Biochemist: The target is an S24 family peptidase from Gammaproteobacteria, possibly a single domain of it: MLGTIEDKSPILVDVGITDFVDEGAYVFTWLQHLFVKRVQIHDAEHYLLVSDNKSFEPQKARMEDVHFQAKVLGAWNFRKL

The starting antibody Fv, numbered sequentially along each chain, is: VH: EVQLVESGGGLVQPGGSLRLSCAASGFTFSDYYMSWVRQAPGKGLEWVSVIKDSGSTYYADSVKGRFTISRHNSKNTLYLQMNSLRAEDTAVYYCARTTKYFAVWGQGTTVTVSS VL: DIVMTQSPSFLSASVGDRVTITCRASQGIYKSRFAWYQQKPGKAPKLLIYAASRLQSGVPSRFSGSGSGTEFTLTISSLQPEDFATYYCQQSQHDSSSTFGQGTKLEIK

Modelled complex:
């Protein structure tokens, strides 16, 4: 029963996607740190990196500084029964 | 103000060589990919080459083995060394600040390859 | 190489007309890897639309872009005298190469 998932969730990613395809959540490095965030195009030279936690402001990043590792397809919550 | 200014164009014979320069200002040059794009008289745009911030380079097939893109980051200058020039290399050569797109362009410098 | 083919290659239209230019790619292109440029005679090209549909800063709202996969369009909703120019589509699907369409020359009647 998939509805019983831990508080911290693993994510399903497509490691074959190492480029920005469309708006969505990605695994990427930026400024030598690893992130999992939503990524949007901000302008012709920048992405906007958006946290699911609305208390954090979106961060503007140069496209050249963002190195995509995978696109997030989904997340699962697992919990002990 | 962001500016790109090309120079070094001129008249050269077939088989000759020429080096183009692009002086950049108004931004941190070392942080950006840079490209050359050319346009033959009365013709469309043709991408020529790109150099990444890492120093990696790529070339259009029409120029591979004859042209070398390079950069001098402390001088804010992009270069294109053109060897074994042919009549079909006659064009206006633009430098461009590059991401997935060419958002900033220079004014171009004219190269004419003719006997 | 990914071949980009524009149609029409030449277009004559009147001020106030709605104009559509089509670009077809020989392979699928991500929207994020597609752009349109405007070039006026004697001038460098300028970026007009990036990521298939997003207007570059300073571009009038009468310009719009759409499309995905292998077919993309540029639309001018009400042509102005200053819009006569040559328009180019561009793909950058891979960092190792880029190609432009052959251009569409738009003349005002």
């Amino acid at each position: 029963m998939l509805g019983t998932i831990e508080d911290k969730s693993p994510i399903l990613v497509d490691v074959g996607i190492t480029d920005f395809v469309d708006e969505g959540a990605y695994v990427f490095t930026w400024l030598q740190h690893l992130f999992v965030k939503r990524v949007q195009i901000h302008d012709a030279e920048h992405y906007l990196l958006v946290s699911d936690n609305k208390s954090f402001e979106p961060q503007k990043a140069r496209m050249e500084d963002v190195h995509f590792q995978a696109k997030v397809l989904g997340a699962w919550n697992f919990r002990k029964l | 103000e962001v500016q790109l200014v090309e120079s070094g164009g001129g008249l050269v014979q077939p088989g000759g060589s020429l080096r183009l320069s692009c002086a950049a200002s108004g931004f941190t040059f070392s942080d950006y990919y840079m490209s050359w794009v050319r346009q033959a008289p009365g013709k469309g745009l043709e991408w020529v080459s790109v150099i990444k911030d890492s120093g990696s380079t790529y070339y259009a097939d029409s120029v591979k083995g004859r042209f070398t893109i390079s950069r001098h980051n402390s001088k804010n200058t992009l270069y294109l060394q053109m060897n074994s020039l042919r009549a079909e290399d006659t064009a206006v050569y633009y430098c461009a600040r590059t991401t997935k797109y060419f958002a900033v362009w220079g004014q171009g410098t004219t190269v004419t390859v003719s006997s | 190489d990914i071949v980009m083919t524009q149609s029409p290659s030449f277009l004559s239209a009147s001020v106030g007309d709605r104009v559509t230019i089509t670009c077809r790619a020989s392979q699928g292109i991500y929207k994020s890897r597609f752009a349109w440029y405007q070039q006026k005679p004697g001038k460098a090209p300028k970026l007009l639309i990036y990521a298939a549909s997003r207007l570059q800063s300073g571009v009038p709202s009468r310009f719009s872009g759409s499309g995905s996969g292998t077919e993309f369009t540029l639309t001018i909703s009400s042509l102005q005298p200053e819009d006569f120019a040559t328009y180019y589509c561009q793909q950058s699907q891979h960092d190792s190469s880029s190609t432009f369409g052959q251009g569409t020359k738009l003349e005002i009647k």

Structural biologist: All the structures and changes in binding here come from computation, not measurement.

Biochemist: What does heavy-chain Y32T do?

Structural biologist: It ranks about level with the starting design, which remains the parent. In CDR-H1, the tyrosine only grazes target E45, R62 and E64, and threonine still grazes the last two, so there seems little to lose.

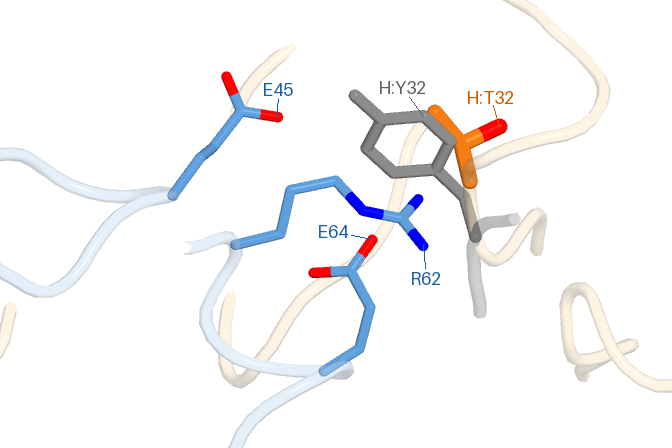
Heavy-chain Y32T near target E45, R62 and E64, with the old side chain gray, the new one orange and target residues blue. In every panel, a dashed line is a polar contact in that particular model; the discussion ignores those that don't recur across predictions.

Biochemist: And heavy-chain Y101E, in CDR-H3?

Structural biologist: Predicted binding is far weaker. The tyrosine rests against target A44 and M63, whereas the mutant yields no reliable model of the complex. A charge is probably unwelcome on that nonpolar patch, especially near acidic target E45.

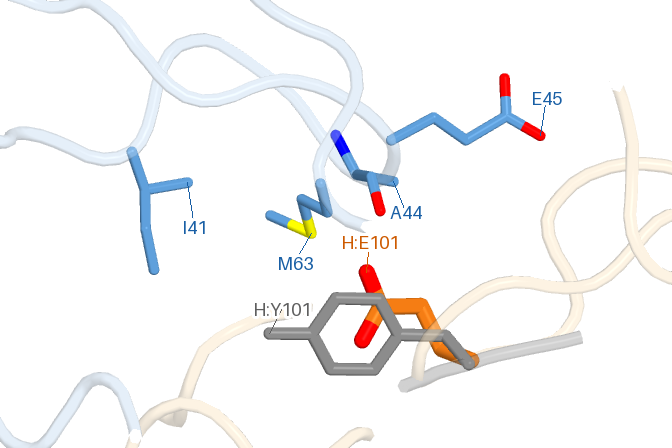
Heavy-chain Y101E with target I41, A44, E45 and M63.

Biochemist: What about heavy-chain Y101D?

Structural biologist: It ranks far lower too, again without a trustworthy binding arrangement. Shortening the acidic side chain doesn't help, which suggests the same mismatch with target A44 and M63.

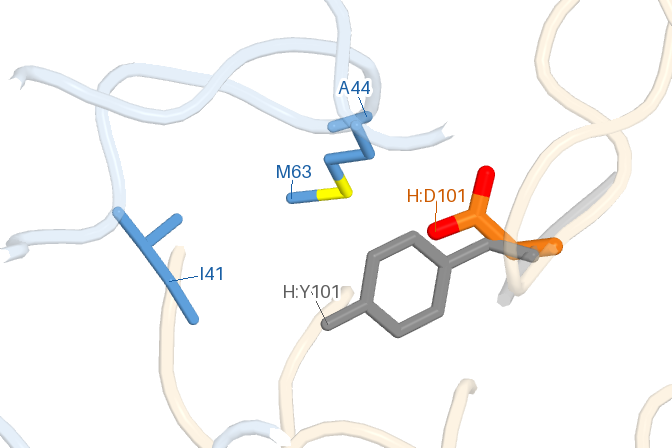
Heavy-chain Y101D with target I41, A44 and M63.

Biochemist: How does heavy-chain Y33H + T98V fare with light-chain R33V + Y50T?

Structural biologist: The rank hardly moves, so the parent stays. Both heavy-chain positions lose touch with target E64. Light-chain V33 cannot form arginine's salt bridge to target D19, and T50 keeps only A44 of the tyrosine's target partners, I41, D43 and A44. New contacts may compensate, including a hydrogen bond from heavy-chain K100 to the target F20 backbone.

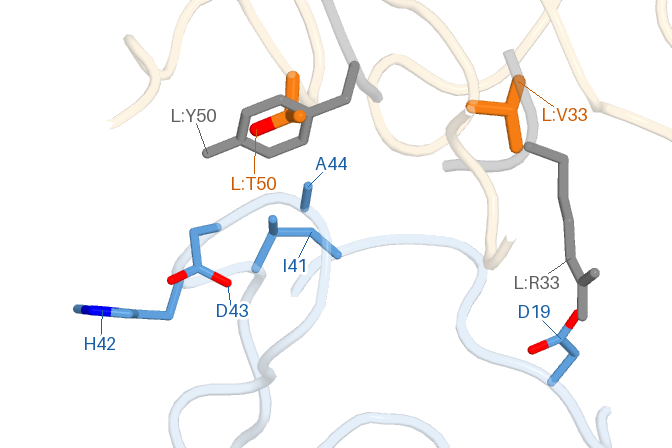
Light-chain Y50T and R33V with target D19 and I41 through A44.

Biochemist: Suppose we reverse a charge with light-chain R33D.

Structural biologist: Predicted binding is essentially unchanged. The CDR-L1 salt bridge to target D19 gives way to neighboring like charges, while light-chain S32 gains a hydrogen bond to the target V21 backbone. The contacts don't fully explain this tolerance, but the bridge appears dispensable.

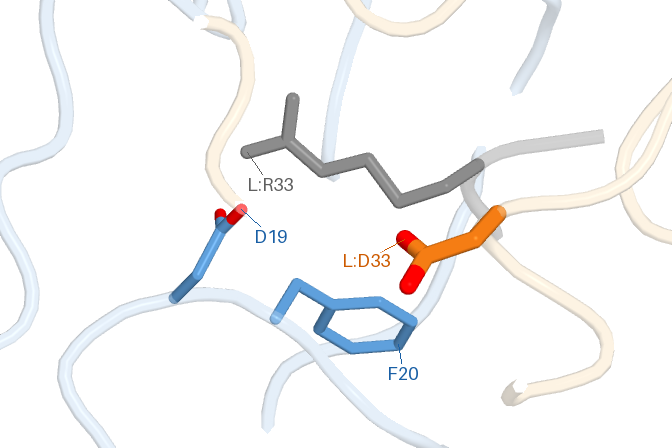
Light-chain R33D with target D19 and F20.

Biochemist: What comes of heavy-chain T99R with light-chain Y30H + Y50L + R54A?

Structural biologist: It ranks about the same and isn't kept. Heavy-chain R99 loses threonine's hydrogen bond to the target A44 backbone, and light-chain A54 loses arginine's to the I41 backbone. Light-chain L50 still meets target I41 and A44, and H30 shifts from target V21 to D19. Fresh contacts with target D19 and E45 may offset the losses.

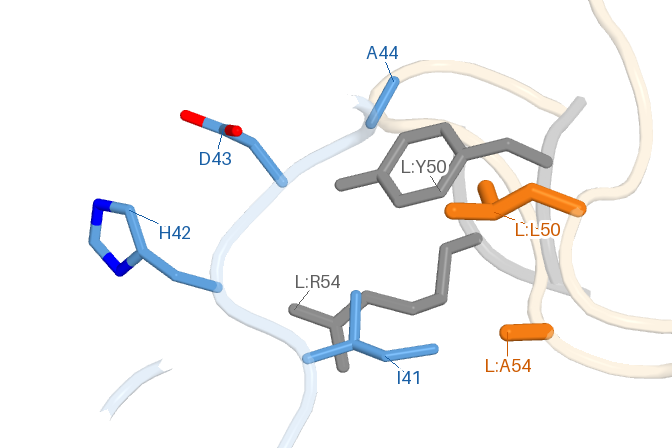
Light-chain Y50L and R54A with target I41 through A44.

Biochemist: And light-chain Y30N alone?

Structural biologist: Predicted binding is stronger, and this mutant becomes the parent. The CDR-L1 tyrosine simply leans on target V21. Asparagine keeps that contact and adds hydrogen bonds to target D19 and the F20 backbone. A small amide, able to donate and accept hydrogen bonds, seems well matched to this loop's polar groups.

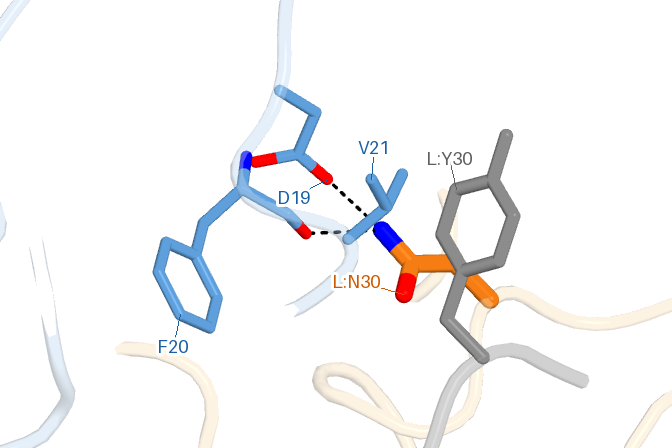
Light-chain Y30N with target D19, F20 and V21.

Biochemist: What happens with heavy-chain T99L + Y101F and light-chain N30V + Y50L?

Structural biologist: That mutant ranks lower than the new parent. Heavy-chain F101 preserves the packing on target A44 and M63, but L99 loses its hold on A44 and E45. Light-chain V30 touches target V21 without asparagine's hydrogen bonds, and L50 reaches only A44. Losing polar contacts plausibly hurts, though no single substitution can be blamed.

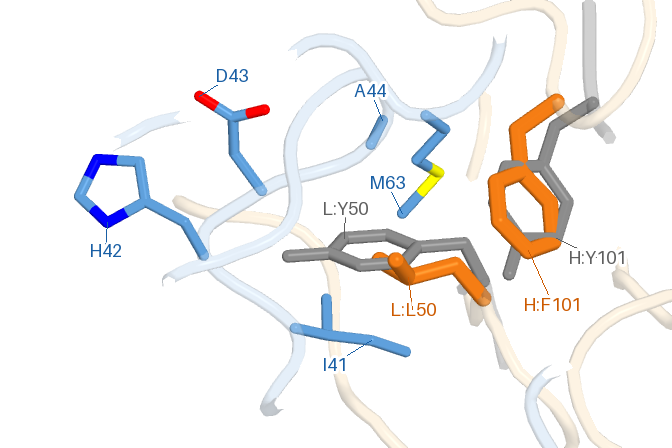
Light-chain Y50L and heavy-chain Y101F with target I41 through A44 and M63.

Biochemist: Does light-chain R54Y, in CDR-L2, change anything?

Structural biologist: The rank holds steady, and arginine stays. Tyrosine still lies against target I41 but drops the hydrogen bond to its backbone, while heavy-chain D53 picks up a salt bridge to target R62. The lost bond may be minor, or compensated.

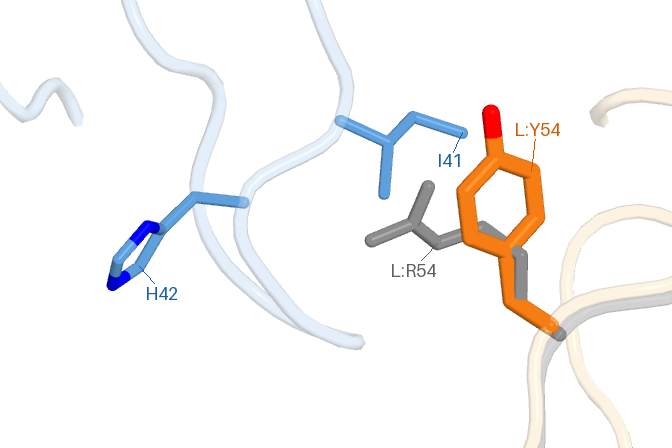
Light-chain R54Y with target I41 and H42.

Biochemist: How about heavy-chain Y32S + Y101H?

Structural biologist: Predicted binding is comparable, so neither is adopted. Serine, like the tyrosine before it, only skims the target. Histidine brushes target A44 and leaves M63, and light-chain Y50 slips off target I41. Since looser packing at heavy-chain 101 is tolerated here, the acids probably suffer mainly from their charge.

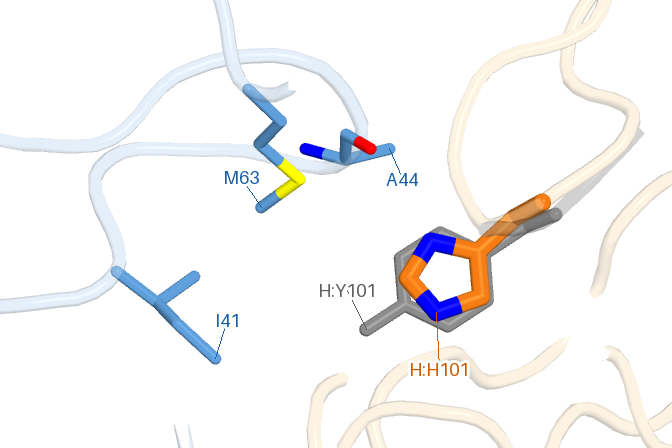
Heavy-chain Y101H with target I41, A44 and M63.

Biochemist: And heavy-chain Y33W + T99S?

Structural biologist: The pair ranks higher and is carried forward. Tryptophan lies against target E64 as tyrosine does, and serine retains threonine's hydrogen bond to the target A44 backbone and its packing on E45. Heavy-chain Y32 and D53 now engage target R62, although light-chain R54 loses its backbone hydrogen bond. A broader ring or a slimmer hydroxyl residue might improve the seating, but their effects can't be separated.

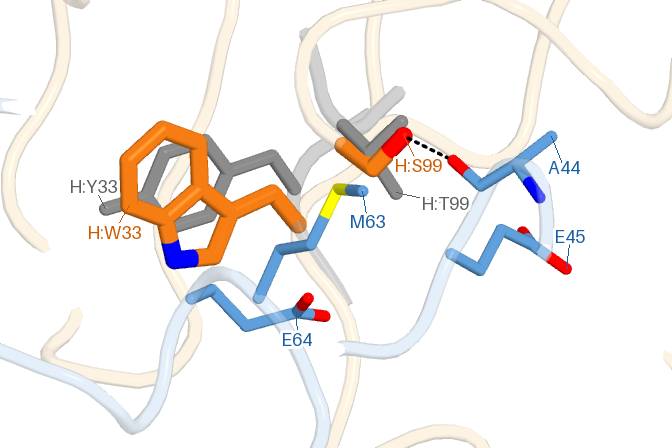
Heavy-chain T99S and Y33W with target A44, E45, M63 and E64.

Biochemist: What does heavy-chain K100M do?

Structural biologist: It weakens predicted binding, so lysine stays. This CDR-H3 residue packs along target M63 while forming a salt bridge to D19 and a hydrogen bond to Y47. Methionine preserves only the packing, implying that lysine's polar tip matters.

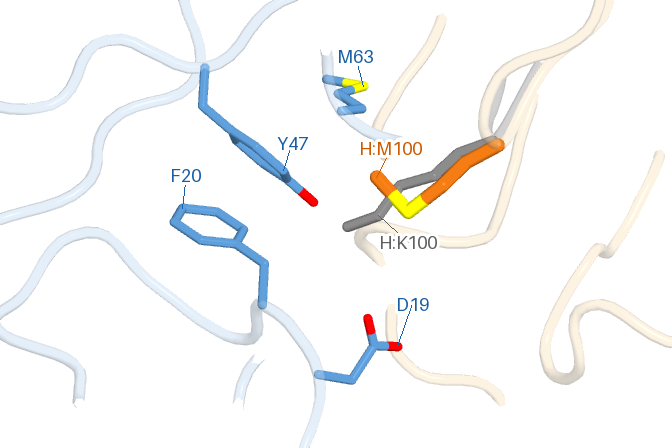
Heavy-chain K100M with target D19, F20, Y47 and M63.

Biochemist: And heavy-chain A103T, further along that loop?

Structural biologist: This one ranks higher and takes over as parent. Alanine just rests on target E45. Threonine also reaches target A44 and hydrogen-bonds to E45, so its methyl and hydroxyl seem to suit a spot that is part nonpolar, part acidic. Light-chain R54 regains its bond to the target I41 backbone too.

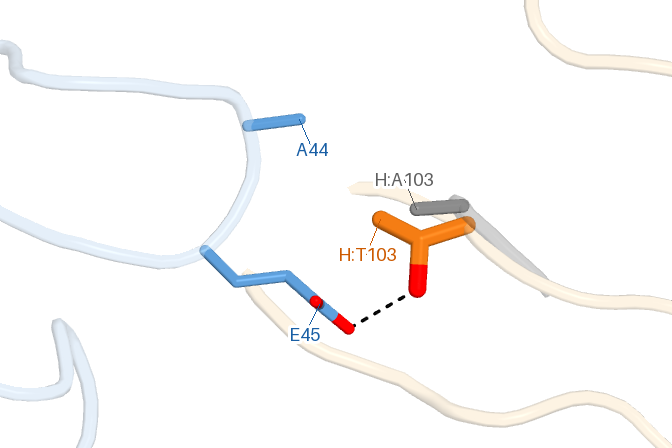
Heavy-chain A103T with target A44 and E45.

Biochemist: What about heavy-chain D53N with light-chain I29V + S32A + H94L?

Structural biologist: Predicted binding is stronger, and all four enter the parent. In CDR-H2, asparagine gives up the salt bridge to target R62 but removes a like charge beside target D65. Light-chain L94, in CDR-L3, packs against target D19, where histidine has no lasting contact. Light-chain A32 stays on target F20 without serine's hydrogen bond, and position 29 stays off the target. Heavy-chain K100 loses its bridge to target D19, so that bridge seems optional. Reduced repulsion and added packing may explain the gain, but neither is isolated.

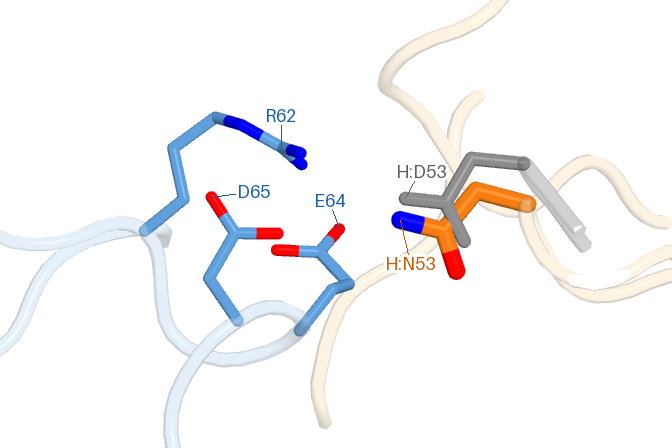
Heavy-chain D53N with target R62, E64 and D65.

Biochemist: What if we make heavy-chain R97D?

Structural biologist: The mutant ranks lower and is dropped. Arginine in CDR-H3 forms a salt bridge with target E45, whereas aspartate confronts it with a like charge. Heavy-chain S99 also loses target A44 and E45, and T103 loses A44, suggesting that repulsion unsettles the surrounding loop.

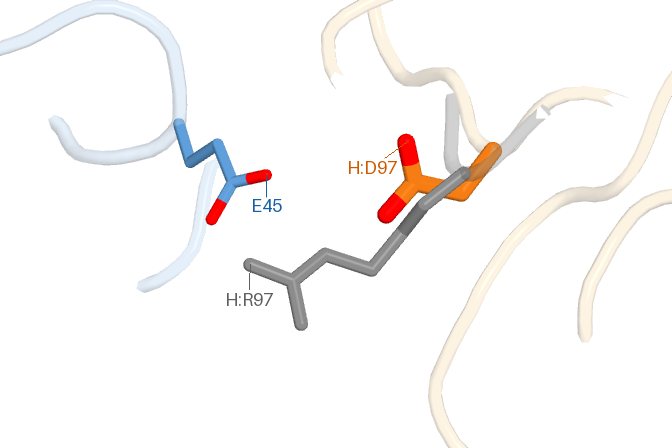
Heavy-chain R97D with target E45.

Biochemist: And light-chain L94I?

Structural biologist: There is no real change in rank, and leucine remains. Both isomers sit against target D19, so the branching seems unimportant.

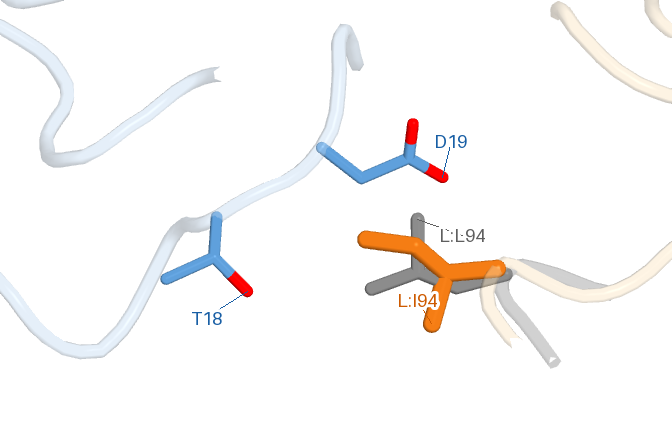
Light-chain L94I with target T18 and D19.

Biochemist: How does heavy-chain W33R + Y101E do with light-chain R33K + Q56L?

Structural biologist: Predicted binding is much weaker. Heavy-chain R33 adds a salt bridge to target E64, light-chain K33 keeps the one to D19, and light-chain position 56 still only skims A44. But heavy-chain E101 scarcely reaches target A44, and neighboring K100 loses Y47 and M63. Y101E is the likeliest cause, given its effect alone, though the others may contribute.

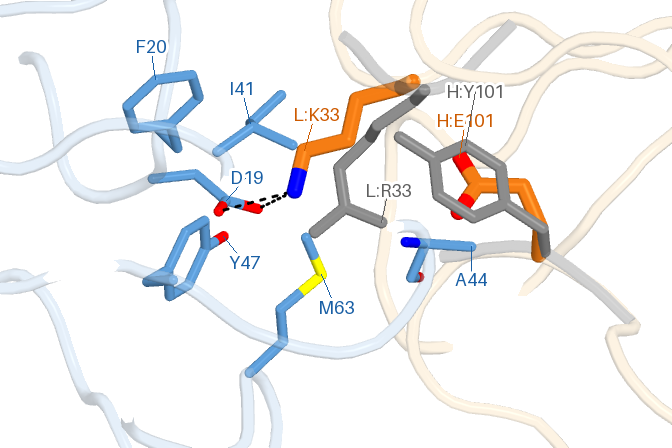
Light-chain R33K and heavy-chain Y101E with target D19, F20, I41, A44, Y47 and M63.

Biochemist: And light-chain Y50M?

Structural biologist: It ranks below the parent. The framework tyrosine spans target I41, D43 and A44, while methionine misses I41. A broad ring may cover this surface better, although threonine and leucine each appear in a combination that holds its rank, so context probably matters.

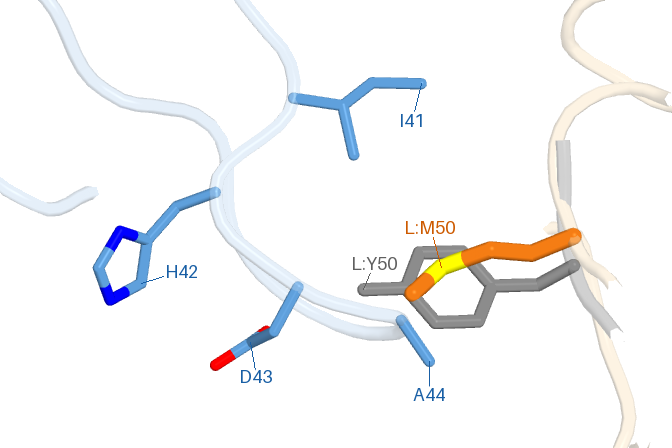
Light-chain Y50M with target I41 through A44.

Biochemist: Which design comes out best overall?

Structural biologist: The one carrying heavy-chain Y33W + D53N + T99S + A103T and light-chain I29V + Y30N + S32A + H94L. It ranks far higher than the start, with a confidently predicted interface.

Its sequence is: VH: EVQLVESGGGLVQPGGSLRLSCAASGFTFSDYWMSWVRQAPGKGLEWVSVIKNSGSTYYADSVKGRFTISRHNSKNTLYLQMNSLRAEDTAVYYCARTSKYFTVWGQGTTVTVSS VL: DIVMTQSPSFLSASVGDRVTITCRASQGVNKARFAWYQQKPGKAPKLLIYAASRLQSGVPSRFSGSGSGTEFTLTISSLQPEDFATYYCQQSQLDSSSTFGQGTKLEIK

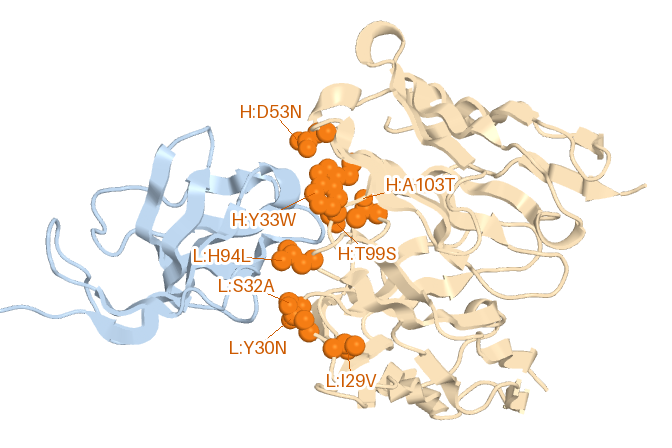
The final complex, with the target pale blue, the binder pale orange and side chains that differ from the start as orange spheres.

Biochemist: So what does this target want from a binder?

Structural biologist: The predictions favor a CDR-H3 fitted around target A44, E45, Y47 and M63. On the heavy chain, that means arginine at 97 and threonine at 103 for target E45, lysine at 100 for target Y47 and M63, and an uncharged ring at 101 over target A44. Small hydroxyl-bearing S99, aromatic W33 and neutral N53 also belong to the best heavy chain, though their support comes from combinations.

On the light chain, they favor asparagine at 30, bonded to the target F20 backbone, and tyrosine at 50 across target I41, D43 and A44. Leucine and isoleucine serve equally at 94, while light-chain 33 and 54, like heavy-chain 32, tolerate change.

They argue against acids at heavy-chain 97 and especially 101, and against methionine at heavy-chain 100 or light-chain 50. Salt bridges deserve individual judgment: the one to target E45 appears important, while those to target D19 appear expendable.